# Reading the interface between a minibinder and a DUF3560 protein

An arginine projects from a loop of the target, a DUF3560 domain-containing protein, offering a positive charge beside a surface built from helix and strands. A 64-residue helical minibinder is modelled against this site.

Target sequence: MPTPTGPHDGEPTAARPATPEQREADRLARLADDAEATAERMSRHASGLYGRFAGGQPLLYGHHSYKSAVRDRRRADSATRRAVDAAERAKQARTRARGAQAVADLAAVEAGRTRDWQRSDFRPGDVVTVRDFRRDMAVTSTYRVKRANPKTLTLDGGGGGWDDPKRTYDRILSRTRDGVTVTDPGQLDT

Starting binder: MSMTREEAVKQLTIAYKILKSAGVSDEKAREILQNLVESFVALFGLDEKELSEAVDEIFRKLGQ

Modelled complex:
Amino acid sequence: MPTPTGPHDGEPTAARPATPEQREADRLARLADDAEATAERMSRHASGLYGRFAGGQPLLYGHHSYKSAVRDRRRADSATRRAVDAAERAKQARTRARGAQAVADLAAVEAGRTRDWQRSDFRPGDVVTVRDFRRDMAVTSTYRVKRANPKTLTLDGGGGGWDDPKRTYDRILSRTRDGVTVTDPGQLDT
Amino acid sequence: MSMTREEAVKQLTIAYKILKSAGVSDEKAREILQNLVESFVALFGLDEKELSEAVDEIFRKLGQ
Repeated sequence: MPTPTGPHDGEPTAARPATPEQREADRLARLADDAEATAERMSRHASGLYGRFAGGQPLLYGHHSYKSAVRDRRRADSATRRAVDAAERAKQARTRARGAQAVADLAAVEAGRTRDWQRSDFRPGDVVTVRDFRRDMAVTSTYRVKRANPKTLTLDGGGGGWDDPKRTYDRILSRTRDGVTVTDPGQLDT
Repeated sequence: MSMTREEAVKQLTIAYKILKSAGVSDEKAREILQNLVESFVALFGLDEKELSEAVDEIFRKLGQ
């Protein structure tokens, strides 16, 4: 069994439960693996069908094997189209899986903080990045802090105060003060 | 939902700062950012060359 090392030592801590983002990345990686295997199988099948034409037999109208040769060529062409389509789907699945892994890696940094953000970490004028949502996709938004409340930050929404966002401390990704950005609030305790 | 090039560059810059503040190596951070670029290209139709150049500039300007 591997012994856990530090989170930035290039090997993940084995004892930590997987984040939701890592579970999704793993699911997409499995789908990409399956799509790649399918594409590979279909490529081999199509190539095998063309191997029967390697002798270069011409298609001659009226020859007793002509209809069989035309049918075999059409079957090989159809198999090739399917293999190309499967390869494109596999490429798309792998791209999606890689993107999901990048998101999971960022979420693991957040999960590995040495302590949670708390009210005393903030003051008016700090700039924070927060995990937000644009429709169903997680995104990162940047706001200036207006007020640190017991359970939330009130953030400047740019609308004169009537619709200022409030975010719980668990959604805070970073704080920037005087040009210095901190992502692990435990660093503030030194 | 659509994402502009400027928004994508901002997302990449924020991701870089998070990774470097956490002590992630330059090699691993570049790998993660390039995977985000590929995702942004695929999902939002953004230009891969422009975003990869933006990643290079992020490392050049902020990697000191």

All structures here are computed rather than measured, as is every verdict on whether a mutation strengthens binding, weakens it or leaves it alone.

At the start, the binder's first helix pairs E7 with that arginine, target R134, while binder Q11 hydrogen-bonds to the backbone of target T140. The second helix lies along target R98, A102 and D105. Each round mutates the parent sequence, meaning the best design so far.

## Round 1

What does E7->D/L19->M do in the binder's first helix?

Prediction: The pair is expected to hurt binding. In the parent sequence, E7 forms a salt bridge with target R134 and L19 rests against target L106. The variant has no reliable placement. Aspartate may fall short of the arginine, or flexible methionine may fit less snugly, but the effects cannot be separated. Neither mutation is kept.

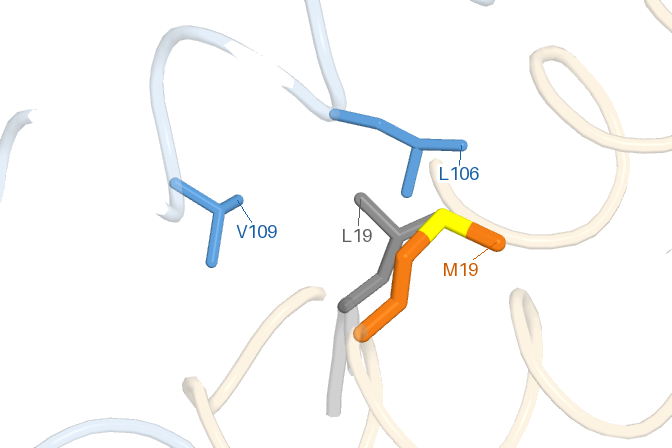
Binder L19->M near target L106 and V109, with the old side chain gray, the new one orange and target residues blue. Here and below, any dashes link polar atoms that lie close in one sampled model; the text counts only contacts that most of the models share.

## Round 2

How does the binder fare with I32->E in its second helix?

Prediction: This mutation is predicted to diminish binding. I32 lies against target A102 and D105, whereas the glutamate variant cannot be positioned with confidence. Losing a nonpolar contact and bringing a negative charge near an aspartate are both plausible costs. Isoleucine stays.

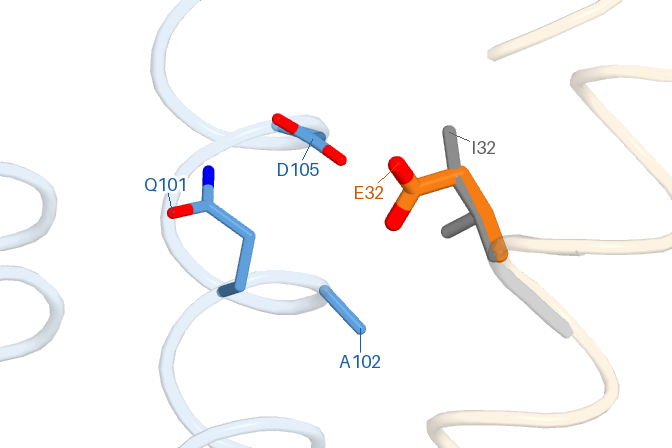
Binder I32->E, overlaid on the earlier pose, with target Q101, A102 and D105.

## Round 3

What follows from E7->N/S21->W, both in the first helix?

Prediction: Binding is expected to diminish. Neutral asparagine cannot preserve the salt bridge to target R134, and tryptophan may crowd the spot where the small S21 meets target T183. With the variant's position uncertain, either explanation remains possible. The starting design is still the parent sequence.

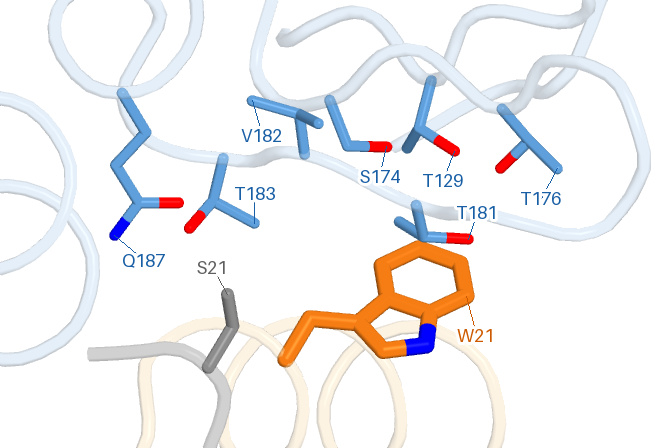
Binder S21->W among target residues including T129, T181 and T183.

## Round 4

Does S39->G, in the second helix, change binding?

Prediction: It is predicted to boost binding. S39 only grazes target G99, and glycine lightly brushes both T95 and G99. Elsewhere, binder A42 gains contact with target T95, while binder I18 loses target V109. Although glycine usually costs helix stability, removing the side chain may let this helix settle closer to the target's. G39 joins the parent sequence.

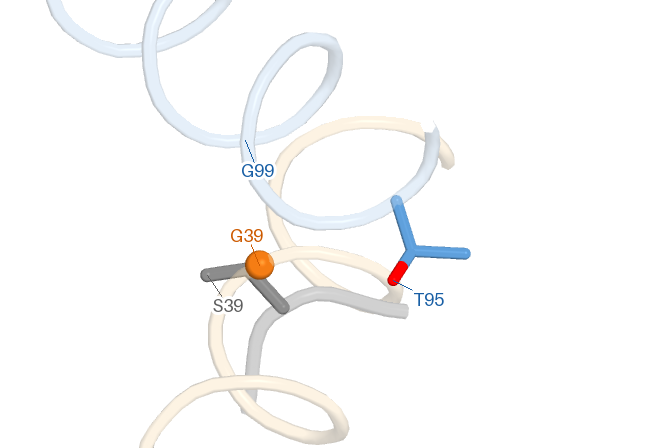
Binder S39->G opposite target T95 and G99.

## Round 5

What is the effect of I32->K/E38->Y on the same helix?

Prediction: These mutations are expected to hurt badly. They replace the isoleucine lying against target A102 and D105 and remove the salt bridge from E38 to target R98. No dependable arrangement emerges. Lysine could in principle pair with D105, but it may cover A102 poorly, and tyrosine may be too bulky. Both are dropped.

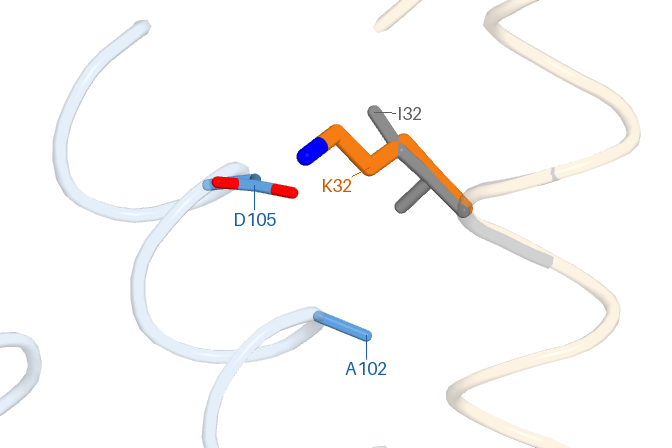
Binder I32->K, superimposed on the earlier pose, beside target A102 and D105.

## Round 6

How does L19->V, in the first helix, compare with the parent sequence?

Prediction: Valine is predicted to diminish binding sharply. L19 reaches target L106, and the variant's contacts cannot be assigned reliably. Valine is shorter, branches near the backbone and is less suited to helices. Together with the methionine of round 1, this suggests that shape matters here as well as hydrophobicity. Leucine is retained.

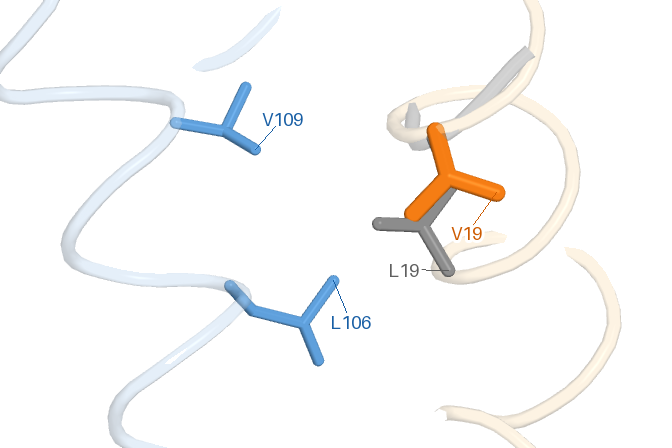
Binder L19->V, placed on the earlier pose, with target L106 and V109.

## Round 7

What happens with K17->S/E38->A, one mutation in each of the first two helices?

Prediction: A large boost to binding is expected. Binder position 17 only skims target T181, before and after. At position 38, the salt bridge to target R98 gives way to alanine nestling against target T95 and R98. That arginine also gains hydrogen bonds from binder N35 and the backbone of binder Q34.

A smaller side chain may allow a closer fit that outweighs an exposed charge pair, though K17->S could also contribute. Both mutations are carried forward.

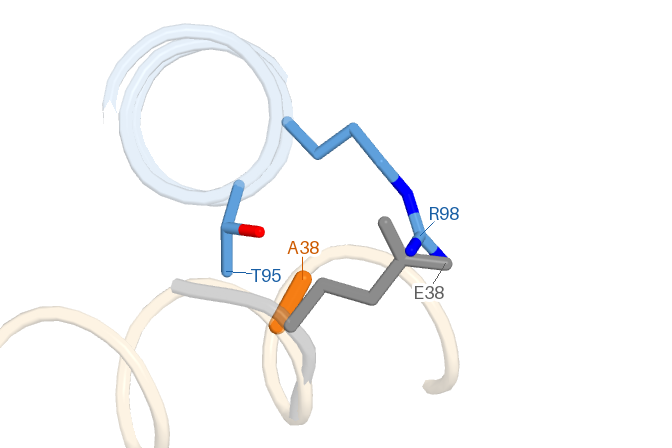
Binder E38->A next to target T95 and R98.

## Round 8

Where does I32->P/A42->M, in the second helix, leave the design?

Prediction: The combination is expected to hurt greatly. In the parent sequence, I32 meets target A102 and D105, and A42 sits against target T95 and R96. The variant finds no convincing position. Proline lacks the backbone hydrogen-bond donor a helix uses, and methionine may overfill alanine's space, so either could be responsible. Neither is adopted.

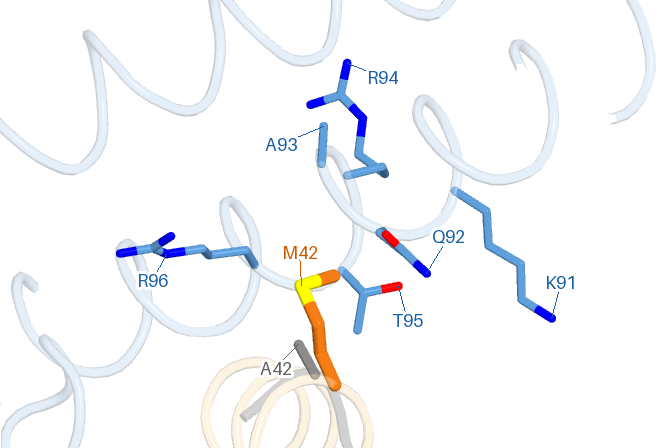
Binder A42->M, overlaid on the earlier pose, along target K91 through R96.

## Round 9

What does the single mutation A42->K do?

Prediction: Binding is predicted to diminish steeply. Alanine's methyl group fits against target T95 and R96, while the lysine variant yields no trustworthy complex. Crowding would account for both this result and the methionine variant, and repulsion from R96 may add to lysine's cost. A42 remains.

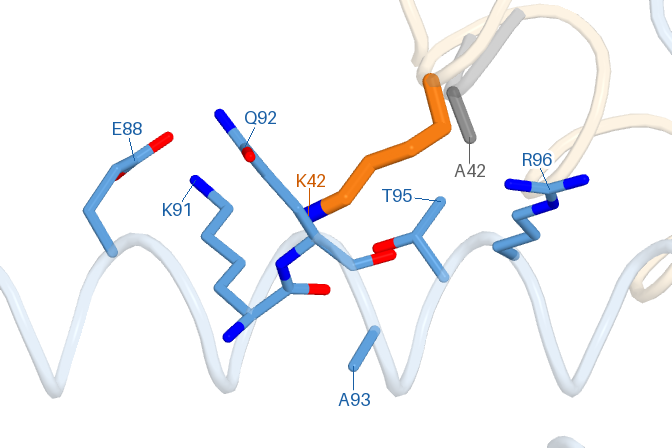
Binder A42->K, set on the earlier pose, near target residues including Q92, T95 and R96.

## Round 10

How does binding respond to I18->F/A29->V, in the first and second helices respectively?

Prediction: The pair is expected to help. I18 touches target L173 and T183, and phenylalanine keeps these while extending to target L106, V109 and E110. Binder position 29 has no lasting target contact in either form. Binder Q11, L19 and N35 gain contacts with target V139, V109 and A102 respectively, while binder I14 loses target T129 and binder A15 loses target L106.

A ring bridging the target's helix and strand is the likelier explanation, although neither mutation is tested alone. Both enter the parent sequence.

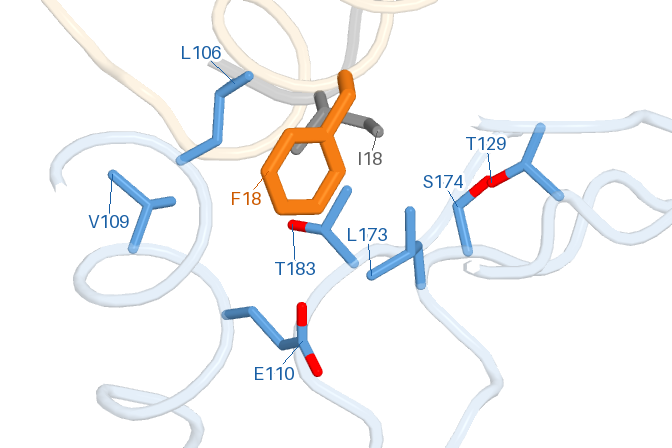
Binder I18->F amid target residues including L106, V109, E110, L173 and T183.

## Round 11

What comes of F18->W/L36->G, again spanning the two helices?

Prediction: Greatly diminished binding is predicted. F18 occupies the space between target L106 and L173, and L36 covers target A102. How the variant sits is unresolved. Tryptophan may be too large, while glycine may leave a cavity and loosen the second helix. The parent sequence stands.

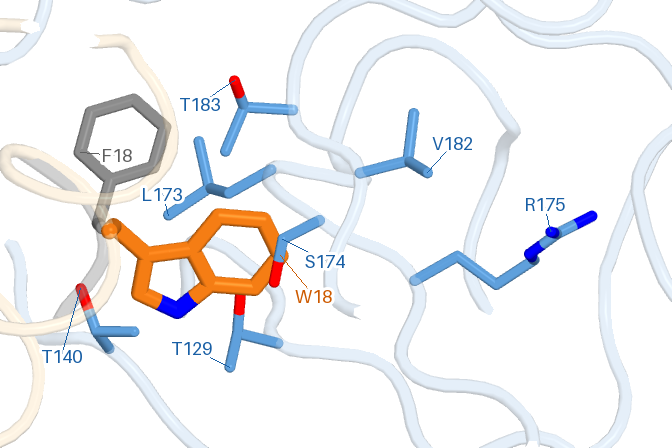
Binder F18->W, superimposed on the earlier pose, with target residues including T129, T140, L173 and T183.

## Round 12

How do the first and second helices respond to E7->I/L36->F?

Prediction: This pairing is expected to hurt binding severely. Isoleucine cannot reproduce the salt bridge from E7 to target R134, and a rigid ring may not fit where L36 meets target A102. No reliable geometry distinguishes these possibilities. Both mutations are discarded.

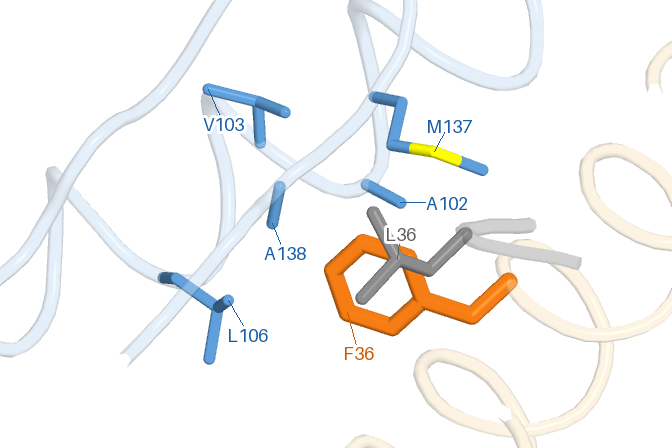
Binder L36->F near target A102, V103, L106, M137 and A138.

## Round 13

What results from M3->R/A38->R, in the binder's opening loop and second helix?

Prediction: The arginines are predicted to diminish binding substantially. M3 makes only glancing contact with target V139, and A38 leans on target R98. The variant's placement is too uncertain to read. A long, positive side chain at 38 could crowd and repel R98, but a cost from M3->R cannot be excluded. Neither is carried forward.

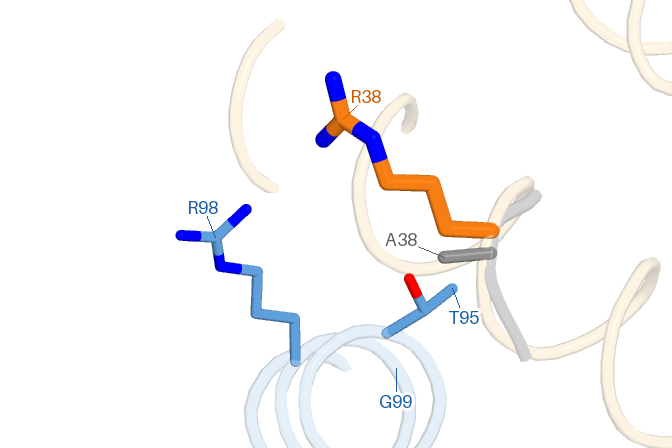
Binder A38->R facing target T95, R98 and G99.

## Round 14

What does F18->Q do in the first helix?

Prediction: Glutamine is expected to hurt. It forms a hydrogen bond to target T129 but gives up the ring's contacts with target L106, V109, E110, L173 and T183. Binder A15 regains target L106, while binder L19 and N35 lose target V109 and A102 respectively. The polar bond apparently cannot repay the lost packing, so F18 is kept.

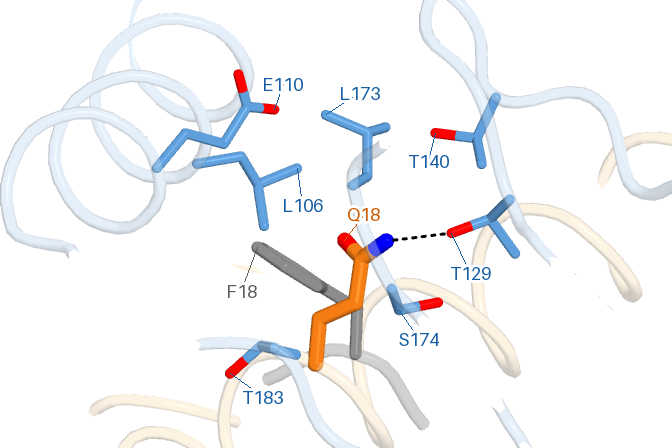
Binder F18->Q with target residues including L106, T129, L173 and T183.

## Round 15

Does V41->A, in the second helix, make a difference?

Prediction: It is predicted to diminish binding. Neither side chain touches the target consistently, so direct contacts do not explain the result. Binder Q11 loses its packing against target T140, and binder L19 loses target V109, which may reflect a shift in the binder's shape or seating. Valine stays.

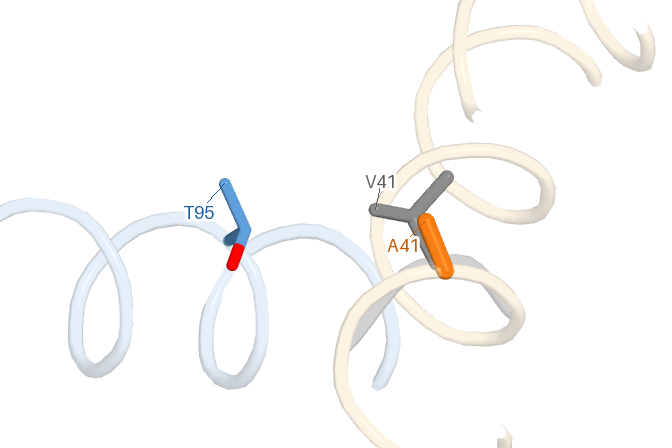
Binder V41->A shown with target T95.

## What this target wants

The best design overall is that of round 10. It carries K17->S/I18->F/A29->V/E38->A/S39->G, has a confidently modelled interface and is predicted to bind far better than the start.

Final binder: MSMTREEAVKQLTIAYSFLKSAGVSDEKVREILQNLVAGFVALFGLDEKELSEAVDEIFRKLGQ

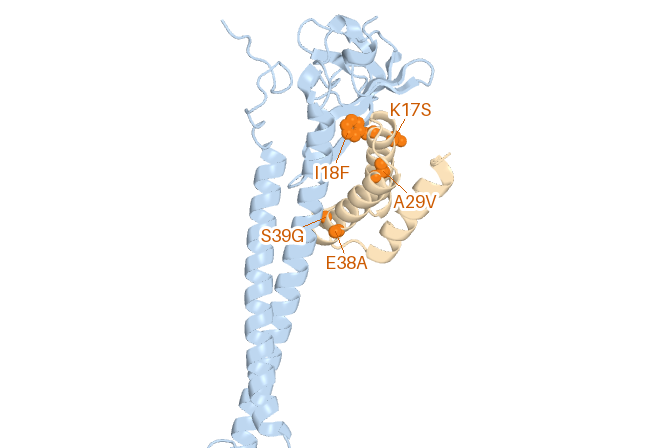
The whole final complex, with the target pale blue, the binder pale orange and side chains that differ from the start as orange spheres.

On the binder's first helix, the predictions favor phenylalanine at 18 and leucine at 19 against the nonpolar surface around target L106 and V109. Polar anchors accompany them: E7 pairs with target R134, and Q11 bonds to the backbone of target T140.

On the second helix, they favor aliphatic I32 and L36 over target A102, with N35 hydrogen-bonded to target R98. Small residues at 38, 39 and 42 suit the stretch from target T95 to G99. Binder F40, L43 and F44, never varied here, gather around target M137.

Single mutations are predicted to hurt when they put glutamine at binder position 18, valine at 19, glutamate at 32, alanine at 41 or lysine at 42. Replacing E7 or L36, or adding bulk at 38, also looks unfavorable, though only paired mutations support this. Overall, the predictions favor well-fitted hydrophobic side chains where the target offers room and very small ones where the helices run close.